# Pairing a minibinder with a strand of HypA

The edge of a β-strand poses an awkward chemical problem. Its backbone offers hydrogen bonds to a partner strand, but water offers them too, so a binder must also suit the surrounding side chains, which at this site mixed charges with aromatic rings. Our target was HypA, a nickel metallochaperone for hydrogenase maturation, from Acetobacterium.

The target sequence: MGRQFMARCNQCQTEFEVREGGGLDFYLLHCDTCGEEKVIRQEEVLEKIKKQDPAFSFNEKVEAIAGRCHDGHYRIKAKARCPNCQSDDYSAVTDANGEIRMTFYD

The starting minibinder, of 84 residues: HRRVRRALRAADRALRRYERDPLRGRYRRLIFRDGNVRVYFVVDYIPGRLKGGIQIVAPGMVVDIFLSRRESILRFAREVLRRL

Computed backbone of the complex, before any changes:
């Protein structure tokens, strides 16, 4: 089960949308340096996983299939990052009524 | 606990109606209110698709629930409502 919310970077105050976690039929990865998202469909993983080194964990196999980001590597456990300063230190944004909005999907 | 049951009945009715007659655009309708808790039936875009779901609004929080199965939506809504 994944979640989506608006966040504010605690370092530079940039507001950006954050997604955390994949769904029933896809994996969500983030680049470990710049935070770029990559979605890999379960079908693609199933096709490609048998070509991976059998000594790798499942997550390592998925990350190998995801490949490299321009600035780093896509990781399942990497957090989103601020698009302005690349900090992973952010907080959920309250709306105009002082409420935190959280959206859940799968 | 009575509030939770009534809210879940309203949510179940709205979700079943949506399953029979899916809306084709964004939509929001209040389906239950008790004190400072409001529950809406919503249709909105989630990653890759338009989906019907349940929104729960209470002081300090708004939770949107767009899980694929109706039973999963109701179970999640129950947990949210029980904590209010």
């Amino acid at each position: 089960m994944g979640r989506q919310f608006m966040a504010r970077c605690n370092q530079c105050q940039t507001e950006f949308e954050v997604r955390e976690g994949g769904g029933l039929d896809f994996y969500l990865l983030h680049c470990d340096t710049c935070g770029e998202e990559k979605v890999i469909r379960q079908e693609e993983v199933l096709e490609k996983i048998k070509k991976q080194d059998p000594a790798f964990s499942f997550n390592e196999k998925v990350e190998a299939i995801a490949g490299r980001c321009h600035d780093g590597h896509y990781r399942i456990k990497a957090k989103a990052r601020c698009p302005n300063c690349q900090s992973d230190d952010y907080s959920a944004v309250t709306d105009a009524n002082g409420e935190i909005r959280m959206t859940f999907y799968d | 606990h009575r509030r939770v049951r009534r809210a879940l009945r309203a949510a179940d009715r709205a979700l079943r109606r949506y399953e029979r007659d899916p809306l084709r655009g964004r939509y929001r309708r209040l389906i239950f209110r008790d004190g400072n808790v409001r529950v809406y039936f919503v249709v909105d875009y989630i990653p890759g698709r338009l989906k019907g779901g349940i929104q729960i609004v209470a002081p300090g929080m708004v939770v949107d629930i767009f899980l694929s199965r109706r039973e999963s939506i109701l179970r999640f809504a129950r947990e949210v409502l029980r904590r209010l």

Every structure and outcome here reflects a computed view of the interface, and none was measured in a lab.

At the start, the binder's fourth strand paired with the target from I100 to F104. Binder residues V63 and F76 lay against target F104, while I46, P47 and L67 gathered around target Y105. Each step mutated the best design so far, which we'll call the baseline. Mutations always refer to the binder.

## Step 1: S68R

With S68R, affinity for the target was predicted to stay put. This loop serine had hydrogen-bonded to target D106 through both backbone and side chain. Arginine kept the backbone bond, gave up the other, and reached across to touch target L24 and form a salt bridge with D25. The exchange may simply have been an even one, and serine stayed.

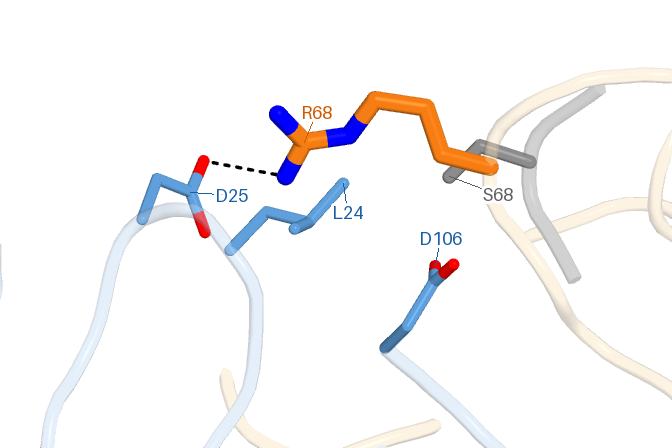
S68R near target L24, D25 and D106, with the old side chain in gray, the new one in orange and target residues in blue. Here and below, any dashes link polar atoms that lie close in one sampled model; the discussion ignores those that don't recur across predictions.

## Step 2: V62K and I65E

The predicted binding outcome for V62K with I65E, compared with the baseline, was a large loss. Both sat in the fourth strand, where V62 had rested against target E99 and R101 and paired with I100 and M102, and I65 had only grazed target F104. The variant could not be placed reliably on the target. New charges may have disturbed the strand or the fold, but neither mutation can be blamed alone. Both were dropped.

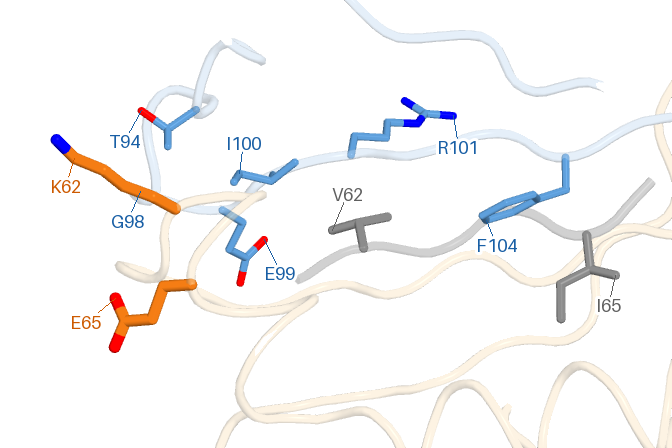
V62K and I65E, laid onto the earlier design's pose, near target E99, I100, R101 and F104.

## Step 3: A58L

Under A58L, the modelled interface became neither stronger nor weaker. This third-strand alanine had brushed target E99, and leucine found no lasting contact. The extra hydrophobic surface apparently had nothing on the target to cover, so the baseline stood.

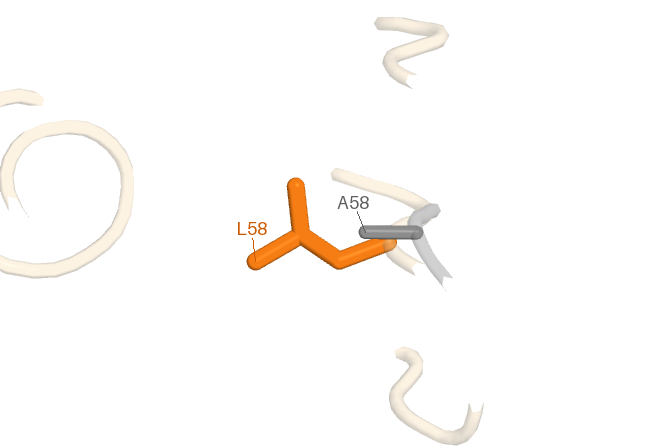
A58L, with the old binder laid onto the new pose and no target residue close enough to draw.

## Step 4: V63I

Relative to the baseline, V63I made the predicted interaction far weaker. From the fourth strand, valine had pressed against the ring of target F104; with isoleucine, no dependable binding arrangement emerged. Isoleucine is also hydrophobic and β-branched, and only a methylene larger, which suggests a space with very little room to spare. Valine was retained.

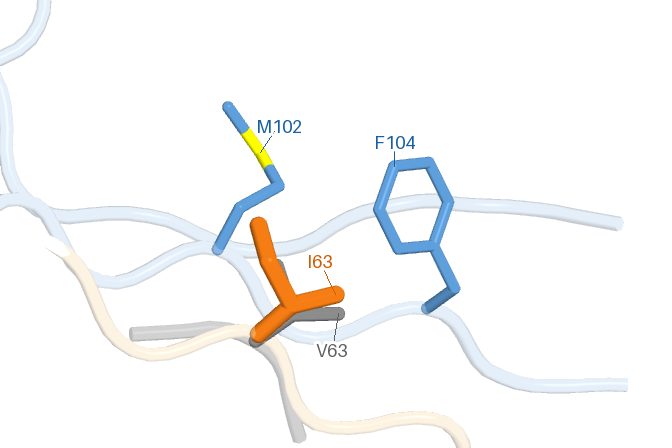
V63I beside target M102 and F104.

## Step 5: I73A

With I73A, affinity was expected to increase. Neither residue at this second-helix position made steady contact with the target, so direct contacts don't explain the gain. Elsewhere, binder R49 acquired a salt bridge with target D25, and binder P47 left target Y105. Perhaps the smaller side chain let the binder settle differently. I73A entered the baseline.

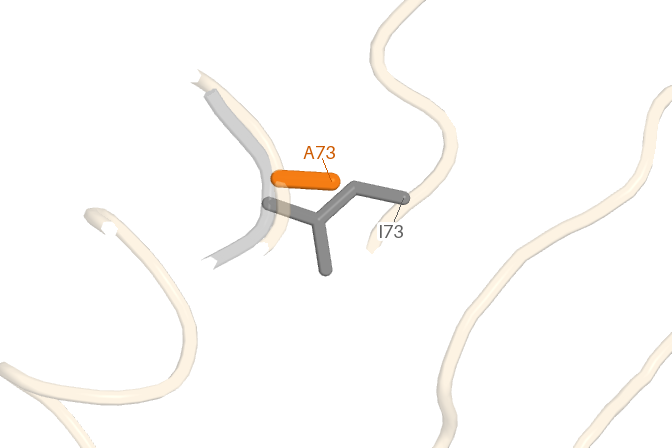
I73A, with no target residue near enough to show.

## Step 6: D21N and G25E

Against that new baseline, the computed binding outcome for D21N with G25E was a wash. The pair removed a negative charge at one loop position and added one at another. Neither position engaged the target before or after, and neither mutation was kept.

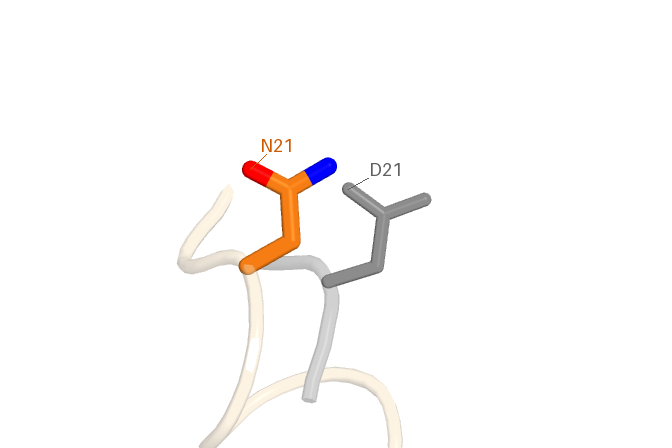
D21N, with no target residue within drawing range.

## Step 7: K51R

Under K51R, the interface was predicted to be about as strong as before. This third-strand lysine had formed a salt bridge with target D106 and a hydrogen bond to its backbone. Arginine did the same, and binder P47 returned to target Y105. Either positive side chain seemed to serve, and lysine remained.

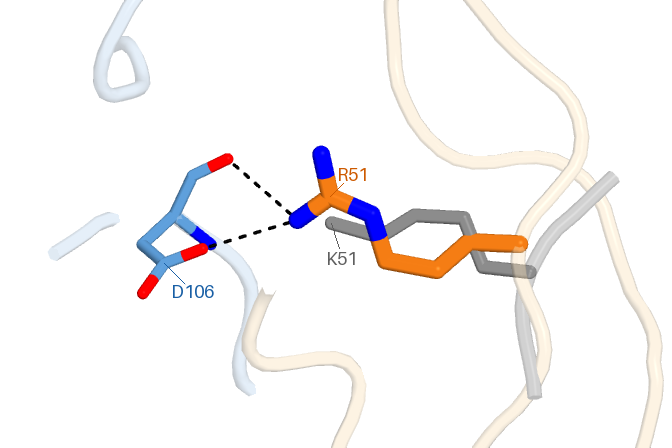
K51R beside target D106.

## Step 8: D64H and F76W

Compared with the baseline, D64H with F76W weakened the modelled interaction. In the fourth strand, histidine preserved the backbone pairing but lost aspartate's salt bridge to target R101 and its hydrogen bond to T103. In the second helix, tryptophan met target M1 and F104, as phenylalanine had. Added contacts from binder P47 to target Y105 and binder G48 to target R41 did not compensate. The lost polar bonds or the bulk of either new ring could have been responsible, and both mutations were discarded.

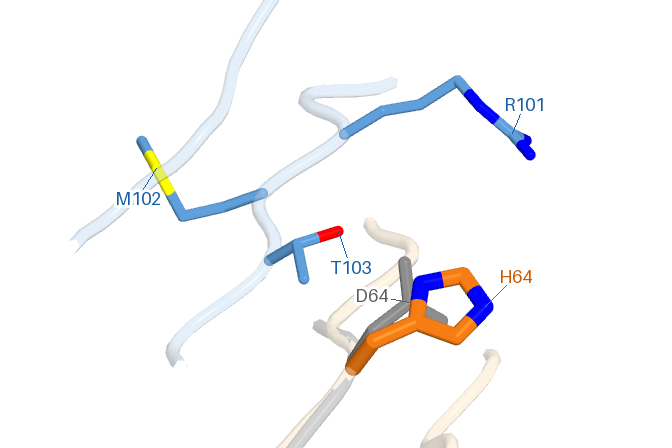
D64H alongside target R101, M102 and T103.

## Step 9: V62N and D64T

With V62N and D64T together, predicted affinity rose. Threonine also gave up the salt bridge to target R101 and the hydrogen bond to T103, while still leaning on T103 and pairing with M102 and F104. Asparagine kept target R101 and M102 but lost E99, and both it and binder G60 lost their backbone bonds to target I100.

Meanwhile, binder I46 and P47 gained contact with target F26 and V39, respectively. Those hydrophobic contacts, or threonine's liking for strands, may have outweighed the losses. The mutations were not tested separately, and both went forward.

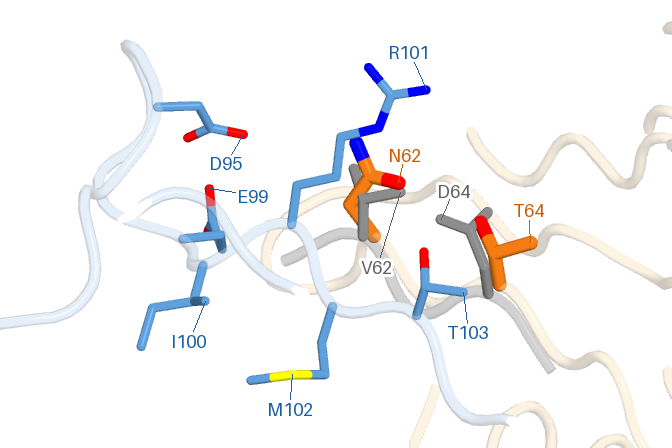
V62N and D64T facing target E99, I100, R101, M102 and T103.

## Step 10: P47V and N62V

The predicted binding outcome for P47V with N62V, set against the updated baseline, was a gain. The loop proline had touched target R19, F26 and V39. Valine held those, added Y105, and made a backbone hydrogen bond to target R41, plausibly because it has the amide hydrogen that proline lacks.

Restoring V62 recovered the contact with target E99 and the backbone bonds from binder positions 60 and 62 to target I100. Binder I46, however, left target F26. Either mutation could have driven the gain, and both joined the baseline.

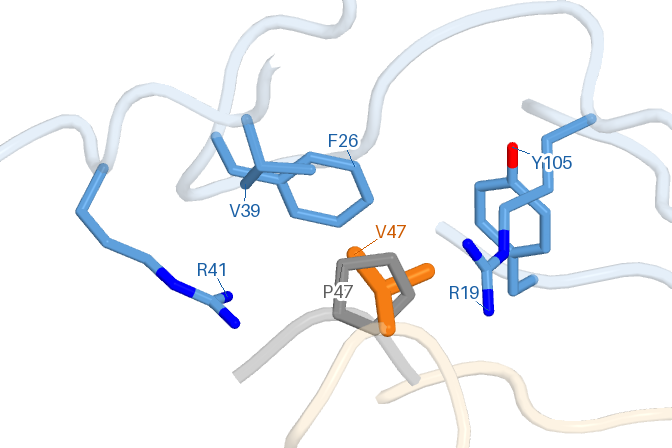
P47V among target R19, F26, V39, R41 and Y105.

## Step 11: V62W and T64Q

Under V62W and T64Q, the computed interface grew neither stronger nor weaker. Glutamine added a hydrogen bond to target T103, while tryptophan kept R101 and M102 but lost E99 and I100. Binder G60 switched its bond from target I100 to E99, and binder V47 left target R19. Gains and losses may have cancelled, and the baseline was unchanged.

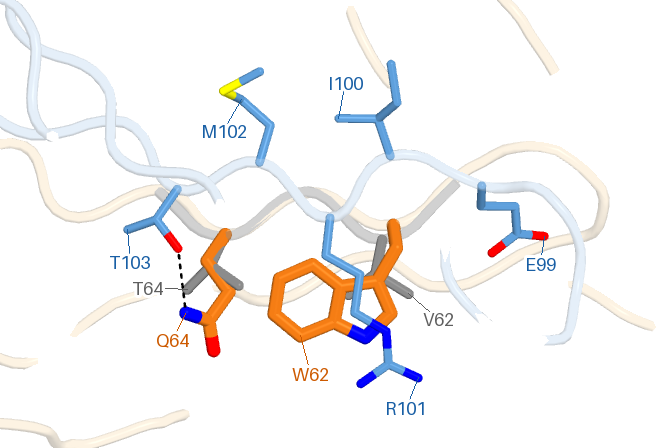
V62W and T64Q along the target stretch from E99 to T103.

## Step 12: T64Y

Relative to the baseline, T64Y left the predicted interaction about as strong. Tyrosine maintained the strand pairing and the contact with target T103, and reached far enough to hydrogen-bond with R101. Binder V47 slipped away from target Y105. The added bond brought no evident advantage, so threonine stayed.

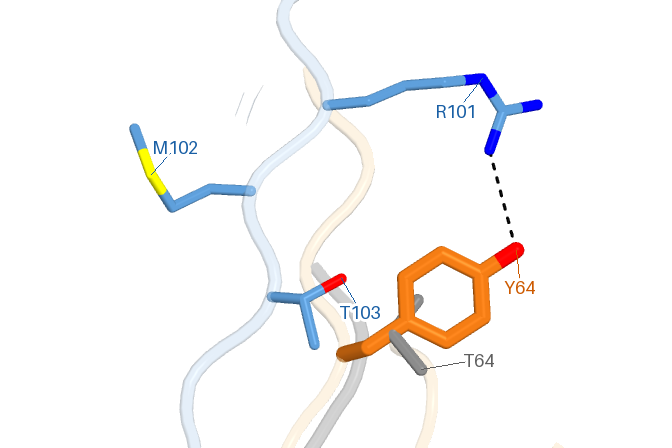
T64Y next to target R101, M102 and T103.

## Step 13: V62A and L67F

With V62A and L67F, affinity was expected to hold steady. Alanine lost target E99 but retained R101 and the backbone pairing. In the loop after that strand, phenylalanine added target F104 to leucine's contacts with M1, Y105 and D106. Binder V47 again lost target Y105. A larger side chain may have offset a smaller one, and neither was adopted.

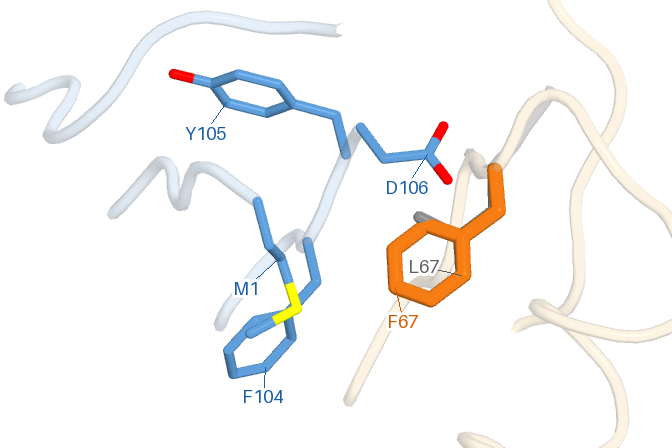
L67F amid target M1, F104, Y105 and D106.

## Step 14: I46V and S68H

The modelled binding outcome for I46V with S68H was a draw with the baseline. In the second strand, valine still met target Y105. Histidine preserved serine's hydrogen bonding to target D106, added a bond to its backbone and touched target L24, while binder V47 lost target Y105. As with arginine, a longer reach from position 68 seemed to buy little. The pair was set aside.

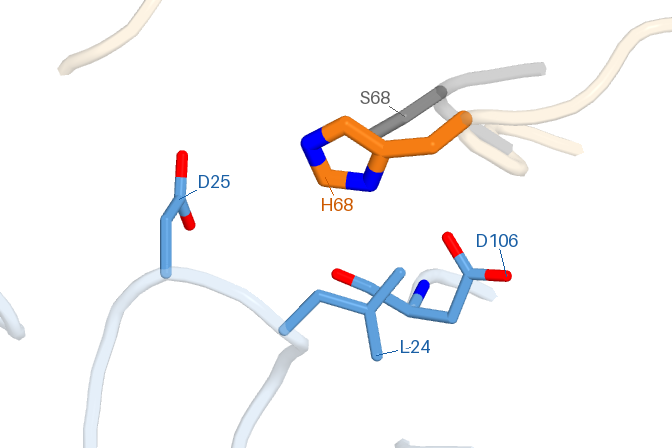
S68H near target L24, D25 and D106.

## Step 15: G48A and L67N

Under G48A and L67N, the predicted interface became weaker. The loop glycine had skimmed target R41, and alanine made no stable contact. Asparagine hydrogen-bonded to target D106 but abandoned M1 and Y105, and binder V47 also left Y105. Losing leucine's hydrophobic cover is a plausible cause, though replacing glycine might also have strained its loop. Neither mutation was kept.

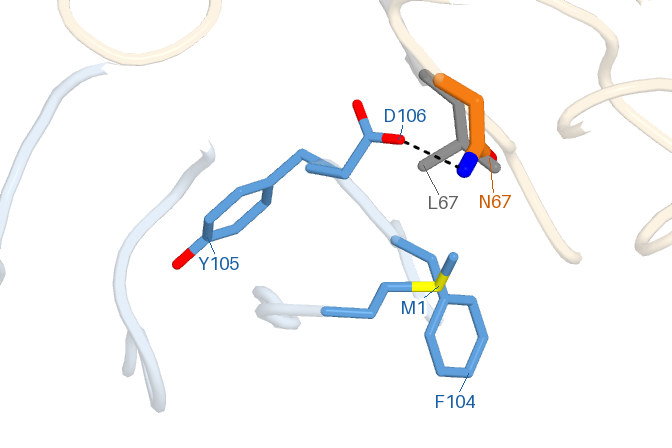
L67N with target M1, F104, Y105 and D106.

## Step 16: M61L and T64V

Compared with the baseline, M61L with T64V made the computed interaction neither stronger nor weaker. In the fourth strand, leucine only brushed target E99 and I100, as methionine had. Valine matched threonine's backbone pairing and its contact with target T103, suggesting that the hydroxyl was dispensable. The baseline stood.

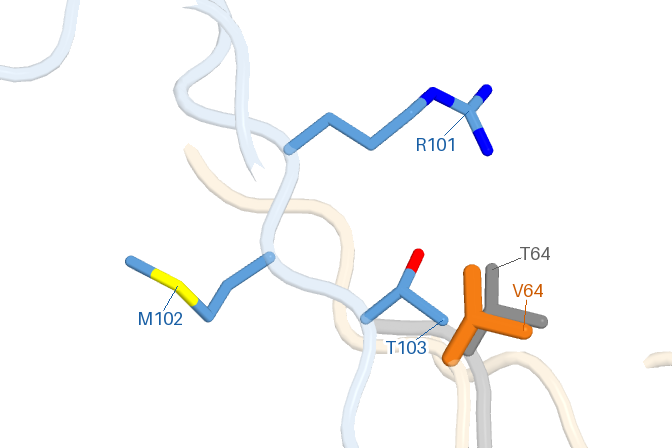
T64V opposite target R101, M102 and T103.

## The design with P47V, D64T and I73A

The best design was the one from step 10, predicted to bind far better than the start, with a confidently modelled interface. It carried P47V, D64T and I73A, with position 62 back at valine.

Its sequence: HRRVRRALRAADRALRRYERDPLRGRYRRLIFRDGNVRVYFVVDYIVGRLKGGIQIVAPGMVVTIFLSRRESALRFAREVLRRL

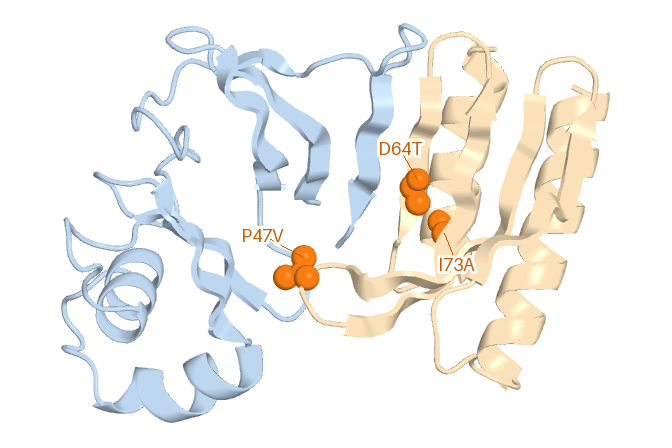
The whole final complex, with the target in pale blue, the binder in pale orange and side chains that differ from the start as orange spheres.

## What this target wants from a binder

So what should we take away? The predictions favored a strand whose backbone, at binder positions 60, 62, 64 and 66, paired with the target from I100 to D106. Around it they favored hydrophobic side chains: V63 and F76 against target F104, I46 and L67 against target Y105, and V47 across target R19, F26 and V39, its backbone bonding to R41. The best design also had binder R49 paired with target D25, and a small residue at position 73, away from the target.

Other binder positions were more forgiving. Position 64 needed no salt bridge, with threonine, tyrosine, valine and glutamine appearing in comparable designs. Position 62 accepted neutral residues of very different sizes, though always alongside another mutation, and position 68 accepted several polar ones.

The predictions argued most clearly against enlarging V63, even to isoleucine. Less certainly, because these mutations came in pairs, they discouraged charges at 62 and 65, histidine at 64 with tryptophan at 76, and alanine at 48 with a polar residue at 67. Overall, they favored preserving the paired strand and its close hydrophobic fit over adding side-chain hydrogen bonds.